The target is a UspA domain-containing protein from a Thermoprotei archaeon.

Target sequence: MEDREMEEIQEKIIVYIDGSESSWRAFDRALNHARRSKGKLYAIYVVDADFLSGISSSQRADVERDLTRAGASILNEAERKASSIGIGLIKVLRKGSIQGEILKLASEIKADYIYVAPKPKPSIVRRLLFGSLSDAIIKKAPCPVVIVK

Starting binder: MSAASRRMIGAFVREYAYLLSFARRHGDPDPVVKVIQIGDDEYYLVVIAHQVFRGEPDEIILIMKVNAEELREALRLVRAAQ

Co-folded model of the target and the binder:
Amino acid sequence: MEDREMEEIQEKIIVYIDGSESSWRAFDRALNHARRSKGKLYAIYVVDADFLSGISSSQRADVERDLTRAGASILNEAERKASSIGIGLIKVLRKGSIQGEILKLASEIKADYIYVAPKPKPSIVRRLLFGSLSDAIIKKAPCPVVIVK
Amino acid sequence: MSAASRRMIGAFVREYAYLLSFARRHGDPDPVVKVIQIGDDEYYLVVIAHQVFRGEPDEIILIMKVNAEELREALRLVRAAQ
């Protein structure tokens, strides 16, 4: 009862990380947000099923295992960073479409914010505002999205 | 307006207020508020802040998708926070 009440009152913040420099900037901003609001921080890494579908069937299992191990390492680093300033991090490792797993988590936990870094957009694709991942998320997110450039 | 909508608007306005306060404390420009219509009853409400974080300039974009009723309420609260 008490834990469920605290969870519903406490801000819940998702940050997507993929190990890139831009994703770490988004993480640092989300971590600062969790610290100042005493919020609950969820860091999500997604083993990209679309990428895996392009890998030969004979190599797919090995590549998936390698990506899962890399994702776990990235999430452990995120946890160490959060712990160094007294913030508990919830590590989330998913497999699926990146935007789909992020949105699914947001709905599951009733997230208050989603932090992402933009992906570069091709100059010819002028309908994209912030890159393919960010644009897909803002269309369906149940909460505000924070894009950290 | 639904409870979910009020929660989403509340979260948006809280973060806007933080970004505004941060900008004023650090001598950065006030965040810019923009509205982009994407359909008959579909809008993006956008806040753009340019702030120095850890010695590097960052662009922070706070955004949510809203209908006209949600937009009017969110804008009212954004103005009140200024």
């Amino acid at each position: 009862m008490e834990d469920r009440e605290m969870e519903e009152i406490q801000e819940k913040i998702i940050v997507y990380i993929d190990g890139s420099e831009s994703s770490w900037r988004a993480f640092d901003r989300a971590l600062n947000h969790a610290r100042r609001s005493k919020g609950k921080l969820y860091a999500i890494y997604v083993v990209d099923a679309d990428f895996l579908s392009g890998i030969s069937s004979s190599q797919r299992a090995d590549v998936e295992r390698d990506l899962t191990r890399a994702g776990a390492s990235i999430l452990n680093e995120a946890e160490r960073k959060a712990s160094s300033i007294g913030i508990g991090l919830i590590k989330v490792l998913r497999k699926g479409s990146i935007q789909g797993e992020i949105l699914k988590l947001a709905s599951e936990i009733k997230a208050d914010y989603i932090y992402v870094a933009p992906k570069p957009k091709p100059s010819i694709v002028r309908r994209l505002l912030f890159g393919s991942l960010s644009d897909a998320i803002i269309k369906k997110a149940p909460c505000p999205v924070v894009i950290v450039k | 307006m639904s409870a979910a909508s009020r929660r989403m608007i509340g979260a948006f306005v809280r973060e806007y207020a933080y970004l505004l306060s941060f900008a004023r404390r650090h001598g950065d420009p006030d965040p810019v508020v923009k509205v982009i219509q994407i359909g008959d009853d579909e809008y993006y409400l956008v806040v753009i802040a340019h702030q120095v974080f850890r010695g590097e300039p960052d662009e922070i974009i706070l955004i949510m998708k809203v209908n006209a009723e949600e937009l009017r309420e969110a804008l009212r609260l954004v103005r009140a926070a200024q």

All structures here are predictions, and every binding outcome is computed from their interfaces rather than measured.

## Variant 1: H50R

H50R, in the binder's second strand, is predicted to be harmless, ranking about level with the starting design. Neither histidine nor arginine keeps a steady contact with the target, so the added charge has no evident partner. Elsewhere, binder E15, Y18 and R54 lose polar contacts and binder K65 settles against target K139, with little net effect. The starting design remains the working design.

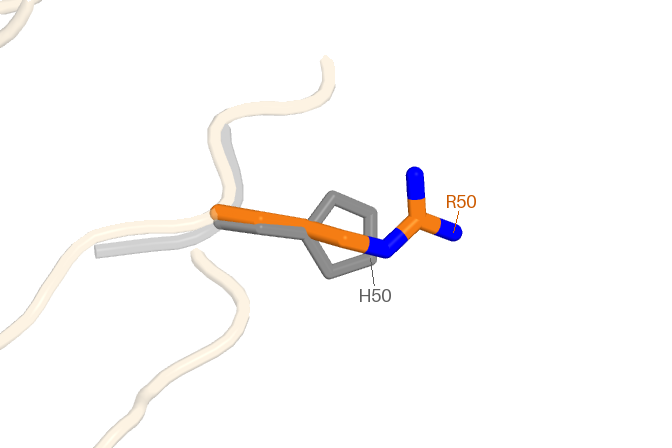
H50R has no target residue near enough to draw; in the close-ups, the old side chain is gray, the new one orange and target residues blue. The close-ups each come from a single predicted structure, whose polar contacts are dashed; the description keeps to bonds found in a majority of the models.

## Variant 2: K65R

K65R, in the binder's third strand, is predicted to stabilize the complex. Both side chains hydrogen-bond to the backbone of target K139. Arginine's broad guanidinium group may offer that bond better geometry, but the contacts do not explain the gain: the only other difference is that binder I61 stops packing against target I147. K65R enters the working design.

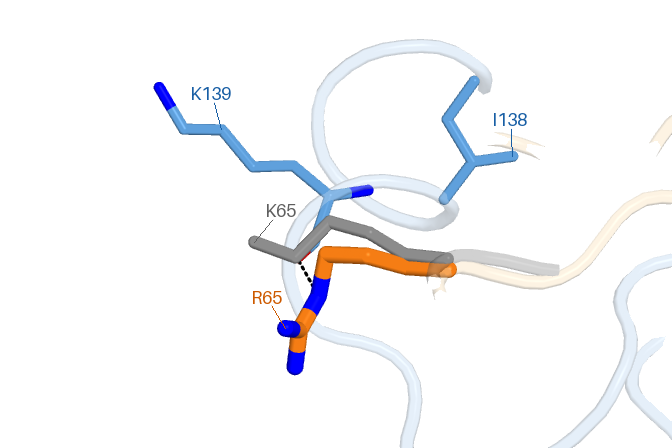
K65R with target I138 and K139.

## Variant 3: A11S

With A11S, in the binder's first helix, the ranking is essentially unchanged. Alanine rests against target Y113 and P144 and makes a backbone hydrogen bond to Y113. Serine keeps all of this and adds a hydrogen bond to target D112. A surface hydrogen bond often just replaces one to water, which could be why it brings no clear benefit. The working design keeps A11.

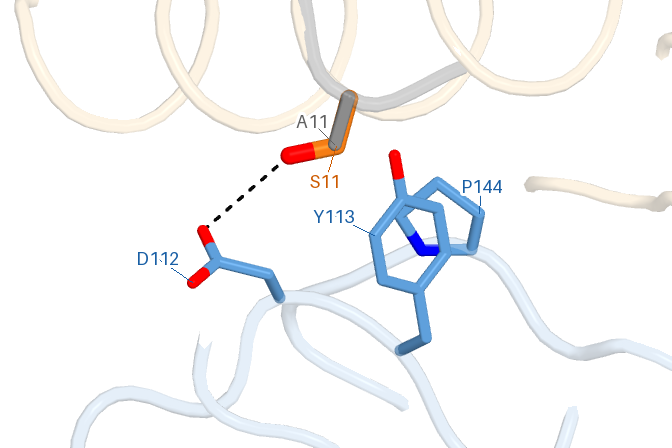
A11S beside target D112, Y113 and P144.

## Variant 4: F12A

F12A is predicted to be very harmful. From the first helix, the phenylalanine lies against target P144, whereas alanine only grazes it. Aromatic rings pair well with proline, and removing this one probably leaves a gap in the nonpolar surface around that target loop. F12 stays.

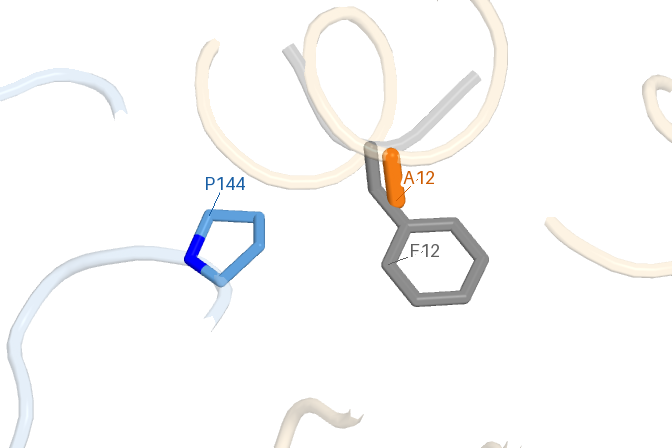
F12A next to target P144.

## Variant 5: L62Y

The L62Y variant ranks far lower than the working design. This third-strand leucine makes only glancing contact with target P144, V145 and V146, yet with tyrosine the binder can no longer be placed reliably on the target. The larger, more polar ring may not fit where the two proteins' strands meet, or it may disturb the binder's own core. The edit is dropped.

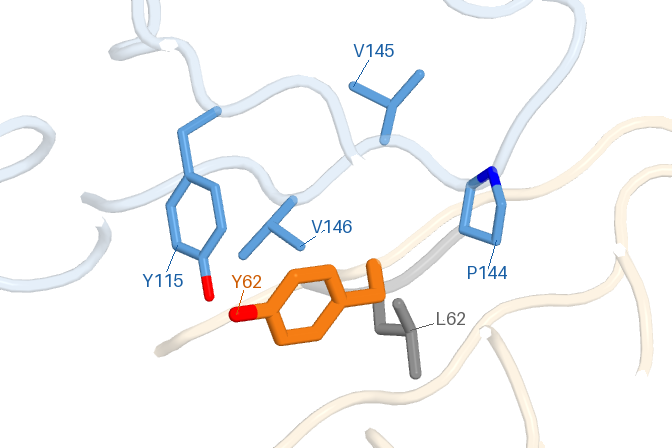
L62Y, laid onto the earlier design's pose, with target Y115, P144, V145 and V146.

## Variant 6: Y18R

Y18R, in the first helix, is predicted to destabilize the complex severely. Tyrosine lies against target R36, a favorable pairing of an aromatic ring with a cationic side chain. Arginine gains a hydrogen bond to target H33 but brings its own positive charge close to R36. Losing the ring and adding repulsion probably outweigh the new bond, and Y18 is retained.

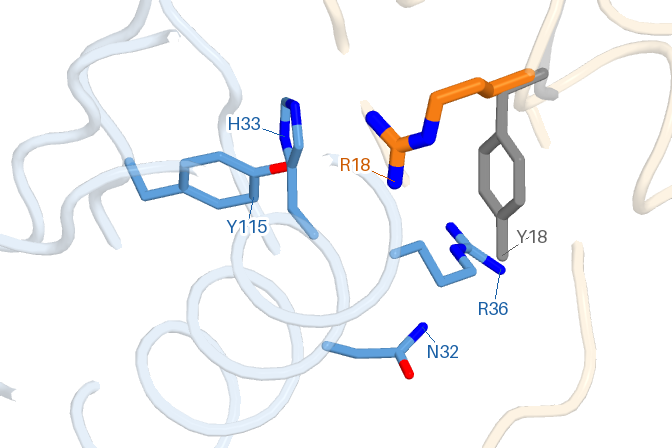
Y18R among target N32, H33, R36 and Y115.

## Variant 7: F53R

F53R is predicted to be harmless. The second-strand phenylalanine covers part of a target helix at D28, R29 and N32, while arginine finds no lasting partner there. Since the ranking holds without those contacts, a ring on this polar surface seems to contribute little. The working design is unchanged.

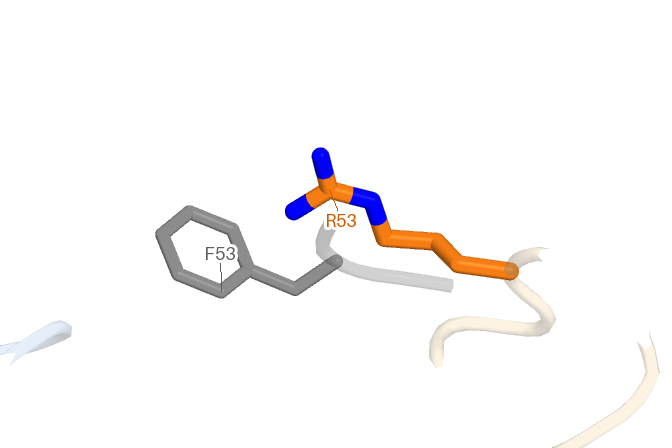
F53R, with the old binder laid onto the new pose and no target residue close enough to draw.

## Variant 8: I61V

Shortening the third-strand isoleucine with I61V leaves the ranking about where it was. Valine loses the contact with target K149 but still meets target F130 and keeps the backbone-to-backbone hydrogen bond with target I147. Both residues are branched at the beta carbon and suit a strand, so valine appears to preserve what matters most. With no clear gain, I61 stays.

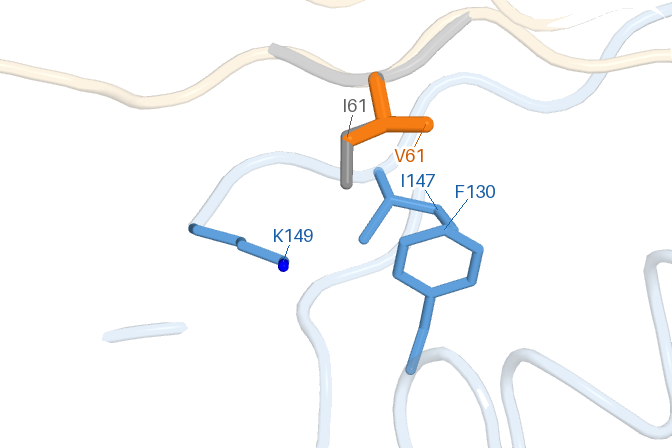
I61V with target F130, I147 and K149.

## Variant 9: L62G

L62G is predicted to be strongly harmful. Leucine's light contact with target P144, V145 and V146 gives way to a complex with no trustworthy arrangement. Glycine removes the side chain and loosens the backbone of the strand that pairs with the target. Taken with L62Y, this suggests that the position needs a well-fitting hydrophobic residue, perhaps to support the binder's own structure. L62 is kept.

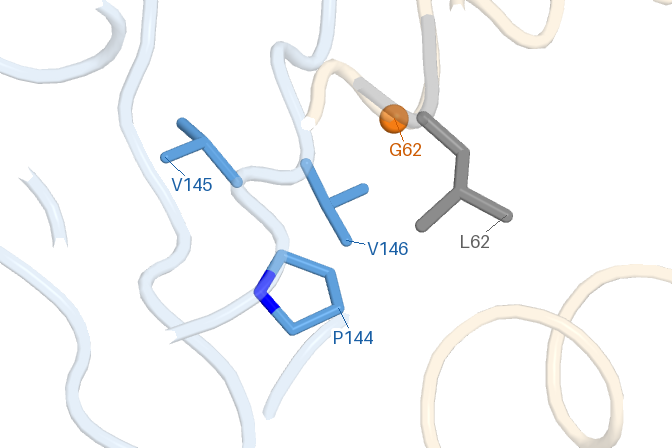
L62G, laid onto the earlier design's pose, near target P144, V145 and V146.

## Variant 10: F53L

The F53L variant ranks about the same as the working design. Leucine still lies against target D28 and R29 but no longer reaches N32. Nearby, binder Q51 gains a backbone hydrogen bond with target R29, and binder D58 meets target V148. As with F53R, position 53 appears not to need its ring. The edit is not carried forward.

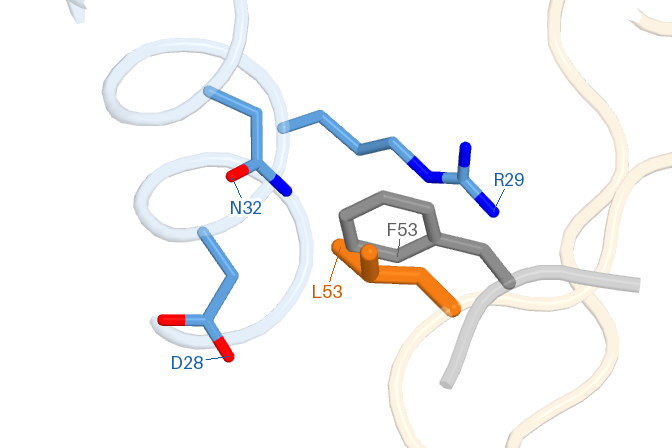
F53L beside target D28, R29 and N32.

## Variant 11: I63D

I63D, in the third strand, is predicted to destabilize the complex greatly. Isoleucine sits against target I138 and V145, and its backbone hydrogen-bonds to that of V145. With aspartate, the prediction settles on no dependable binding mode. A carboxylate is costly to bury among nonpolar residues, and aspartate is poor at forming strands, so both effects probably count against it. The edit is discarded.

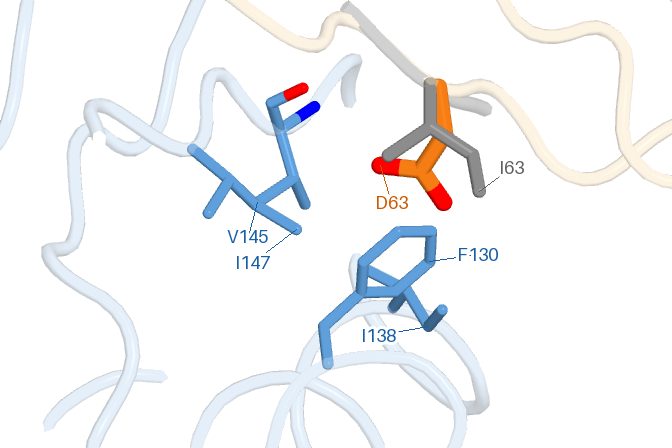
I63D, laid onto the earlier design's pose, with target F130, I138, V145 and I147.

## Variant 12: E15I

A much lower ranking follows from E15I. This first-helix glutamate forms a salt bridge with target R36, hydrogen-bonds to target H33 and leans against target Y113. Isoleucine can make neither polar interaction, and the binder's placement becomes uncertain. The likely reading is that this basic, polar part of the target needs an acidic partner. E15 remains.

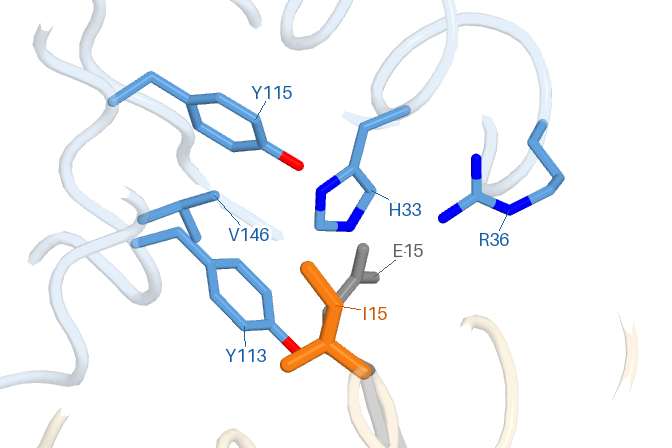
E15I among target H33, R36, Y113, Y115 and V146.

## Variant 13: I63V

I63V is predicted to be helpful. Valine keeps the backbone bond to target V145 and the contact with target I138, while trading side-chain contact with V145 for contact with target F130. Elsewhere, binder I36 meets target L129, binder Y44 meets F130, and binder R7 hydrogen-bonds to the backbone of target K110. Unlike aspartate, valine is nonpolar and favors strands, and being smaller than isoleucine it may let the sheet sit closer to the target's hydrophobic patch. I63V joins K65R in the working design.

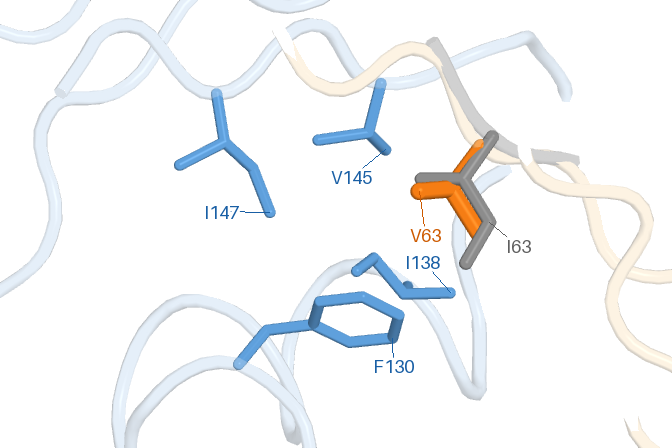
I63V with target F130, I138, V145 and I147.

## Variant 14: A11Q

The A11Q variant ranks lower than the working design. Glutamine keeps alanine's contacts with target Y113 and P144, including the backbone hydrogen bond, and adds contact with target D112 and a hydrogen bond to target E11. The extra contacts do not explain the drop. Because serine is tolerated, the longer side chain may be crowded or costly to hold in place. A11 is kept.

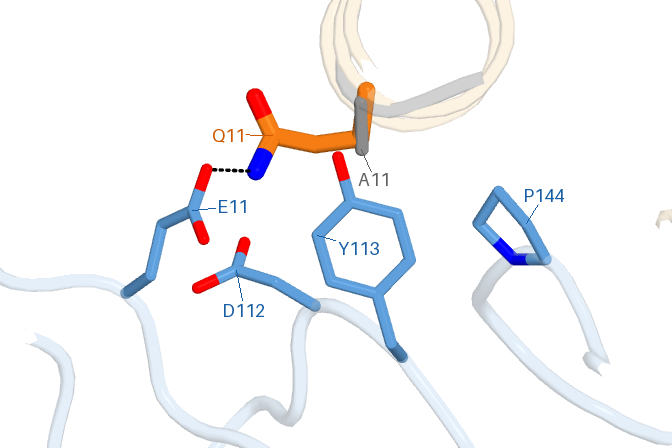
A11Q beside target E11, D112, Y113 and P144.

## Variant 15: Y18Q

Y18Q is predicted to be harmful, though the drop is smaller than for Y18R. Like tyrosine, glutamine rests against target R36, but it offers no aromatic face. The two edits together suggest that losing the ring has a cost of its own and that a positive charge adds to it. The working design keeps Y18.

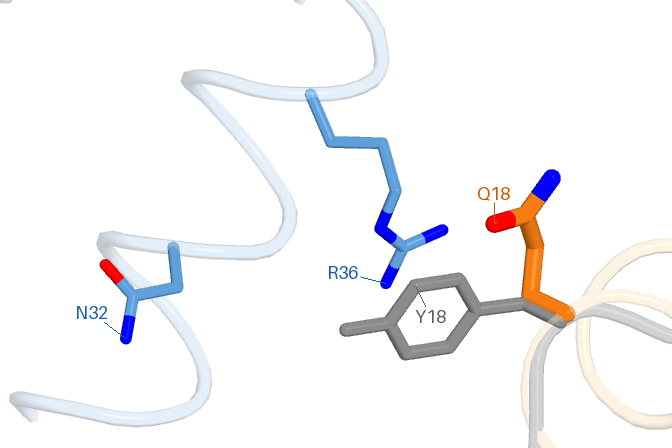
Y18Q with target N32 and R36.

## Variant 16: D58E

D58E, in the third strand, is predicted to stabilize the complex. Aspartate and glutamate both form a salt bridge with target R29, so no new contact accounts for the improvement. Glutamate's extra methylene may let it reach the arginine with less strain, and it generally suits a strand better. D58E is added to the working design.

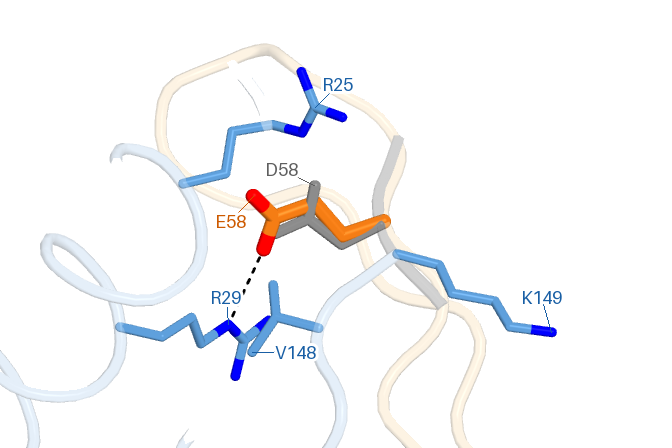
D58E near target R25, R29, V148 and K149.

## Variant 17: L19I

L19I, in the first helix, is predicted to be harmless. Leucine only brushes target R29, and isoleucine has no consistent contact with the target. Binder M64 gains contact with target P144, but the ranking hardly moves. Position 19 seems peripheral enough to accept either isomer, and L19 stays.

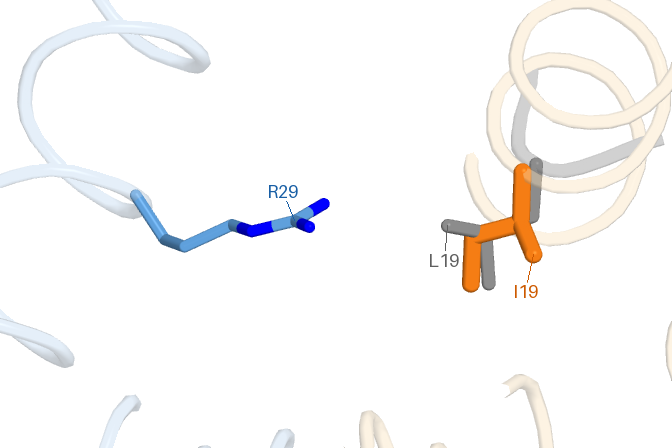
L19I next to target R29.

## The resulting design

The best design carries D58E, I63V and K65R. It ranks far higher than the starting design, and its interface is predicted with confidence.

Final binder: MSAASRRMIGAFVREYAYLLSFARRHGDPDPVVKVIQIGDDEYYLVVIAHQVFRGEPEEIILVMRVNAEELREALRLVRAAQ

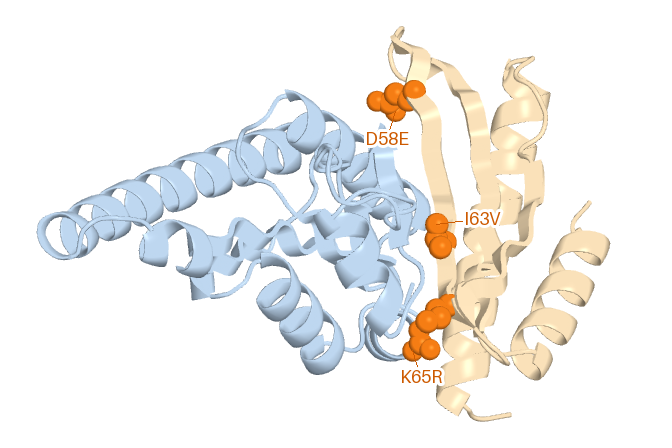
The final complex, with the target in pale blue, the binder in pale orange and the side chains that differ from the start as orange spheres.

## What the target wants

The predictions favor a binder strand that pairs with the target's V145–K149 strand through the backbones of binder positions 59, 61 and 63. Its side chains should be nonpolar and beta-branched where they face target F130 and I138: isoleucine or valine at 61, and preferably valine at 63, where aspartate is strongly disfavored. Leucine is favored at 62 despite its slight contact, as both tyrosine and glycine rank far lower. At the ends of this strand, the preferred residues are glutamate at 58, opposite target R29, and arginine at 65, beside the backbone of target K139.

In the binder's first helix, the predictions favor a small residue at 11 against target Y113 and P144, and phenylalanine at 12 over P144. Target R36 is best met by glutamate at 15 and tyrosine's ring at 18. Binder positions 19, 50 and 53 tolerate the edits tried but gain nothing clear from them.

The changes to avoid are a long side chain at 11, loss of the ring at 12 or 18, a nonpolar replacement for the acid at 15, and a positive charge beside target R36. Added hydrogen bonds do not reliably raise the ranking, and the predicted gains all come from conservative edits that keep a position's chemistry while adjusting its size or reach.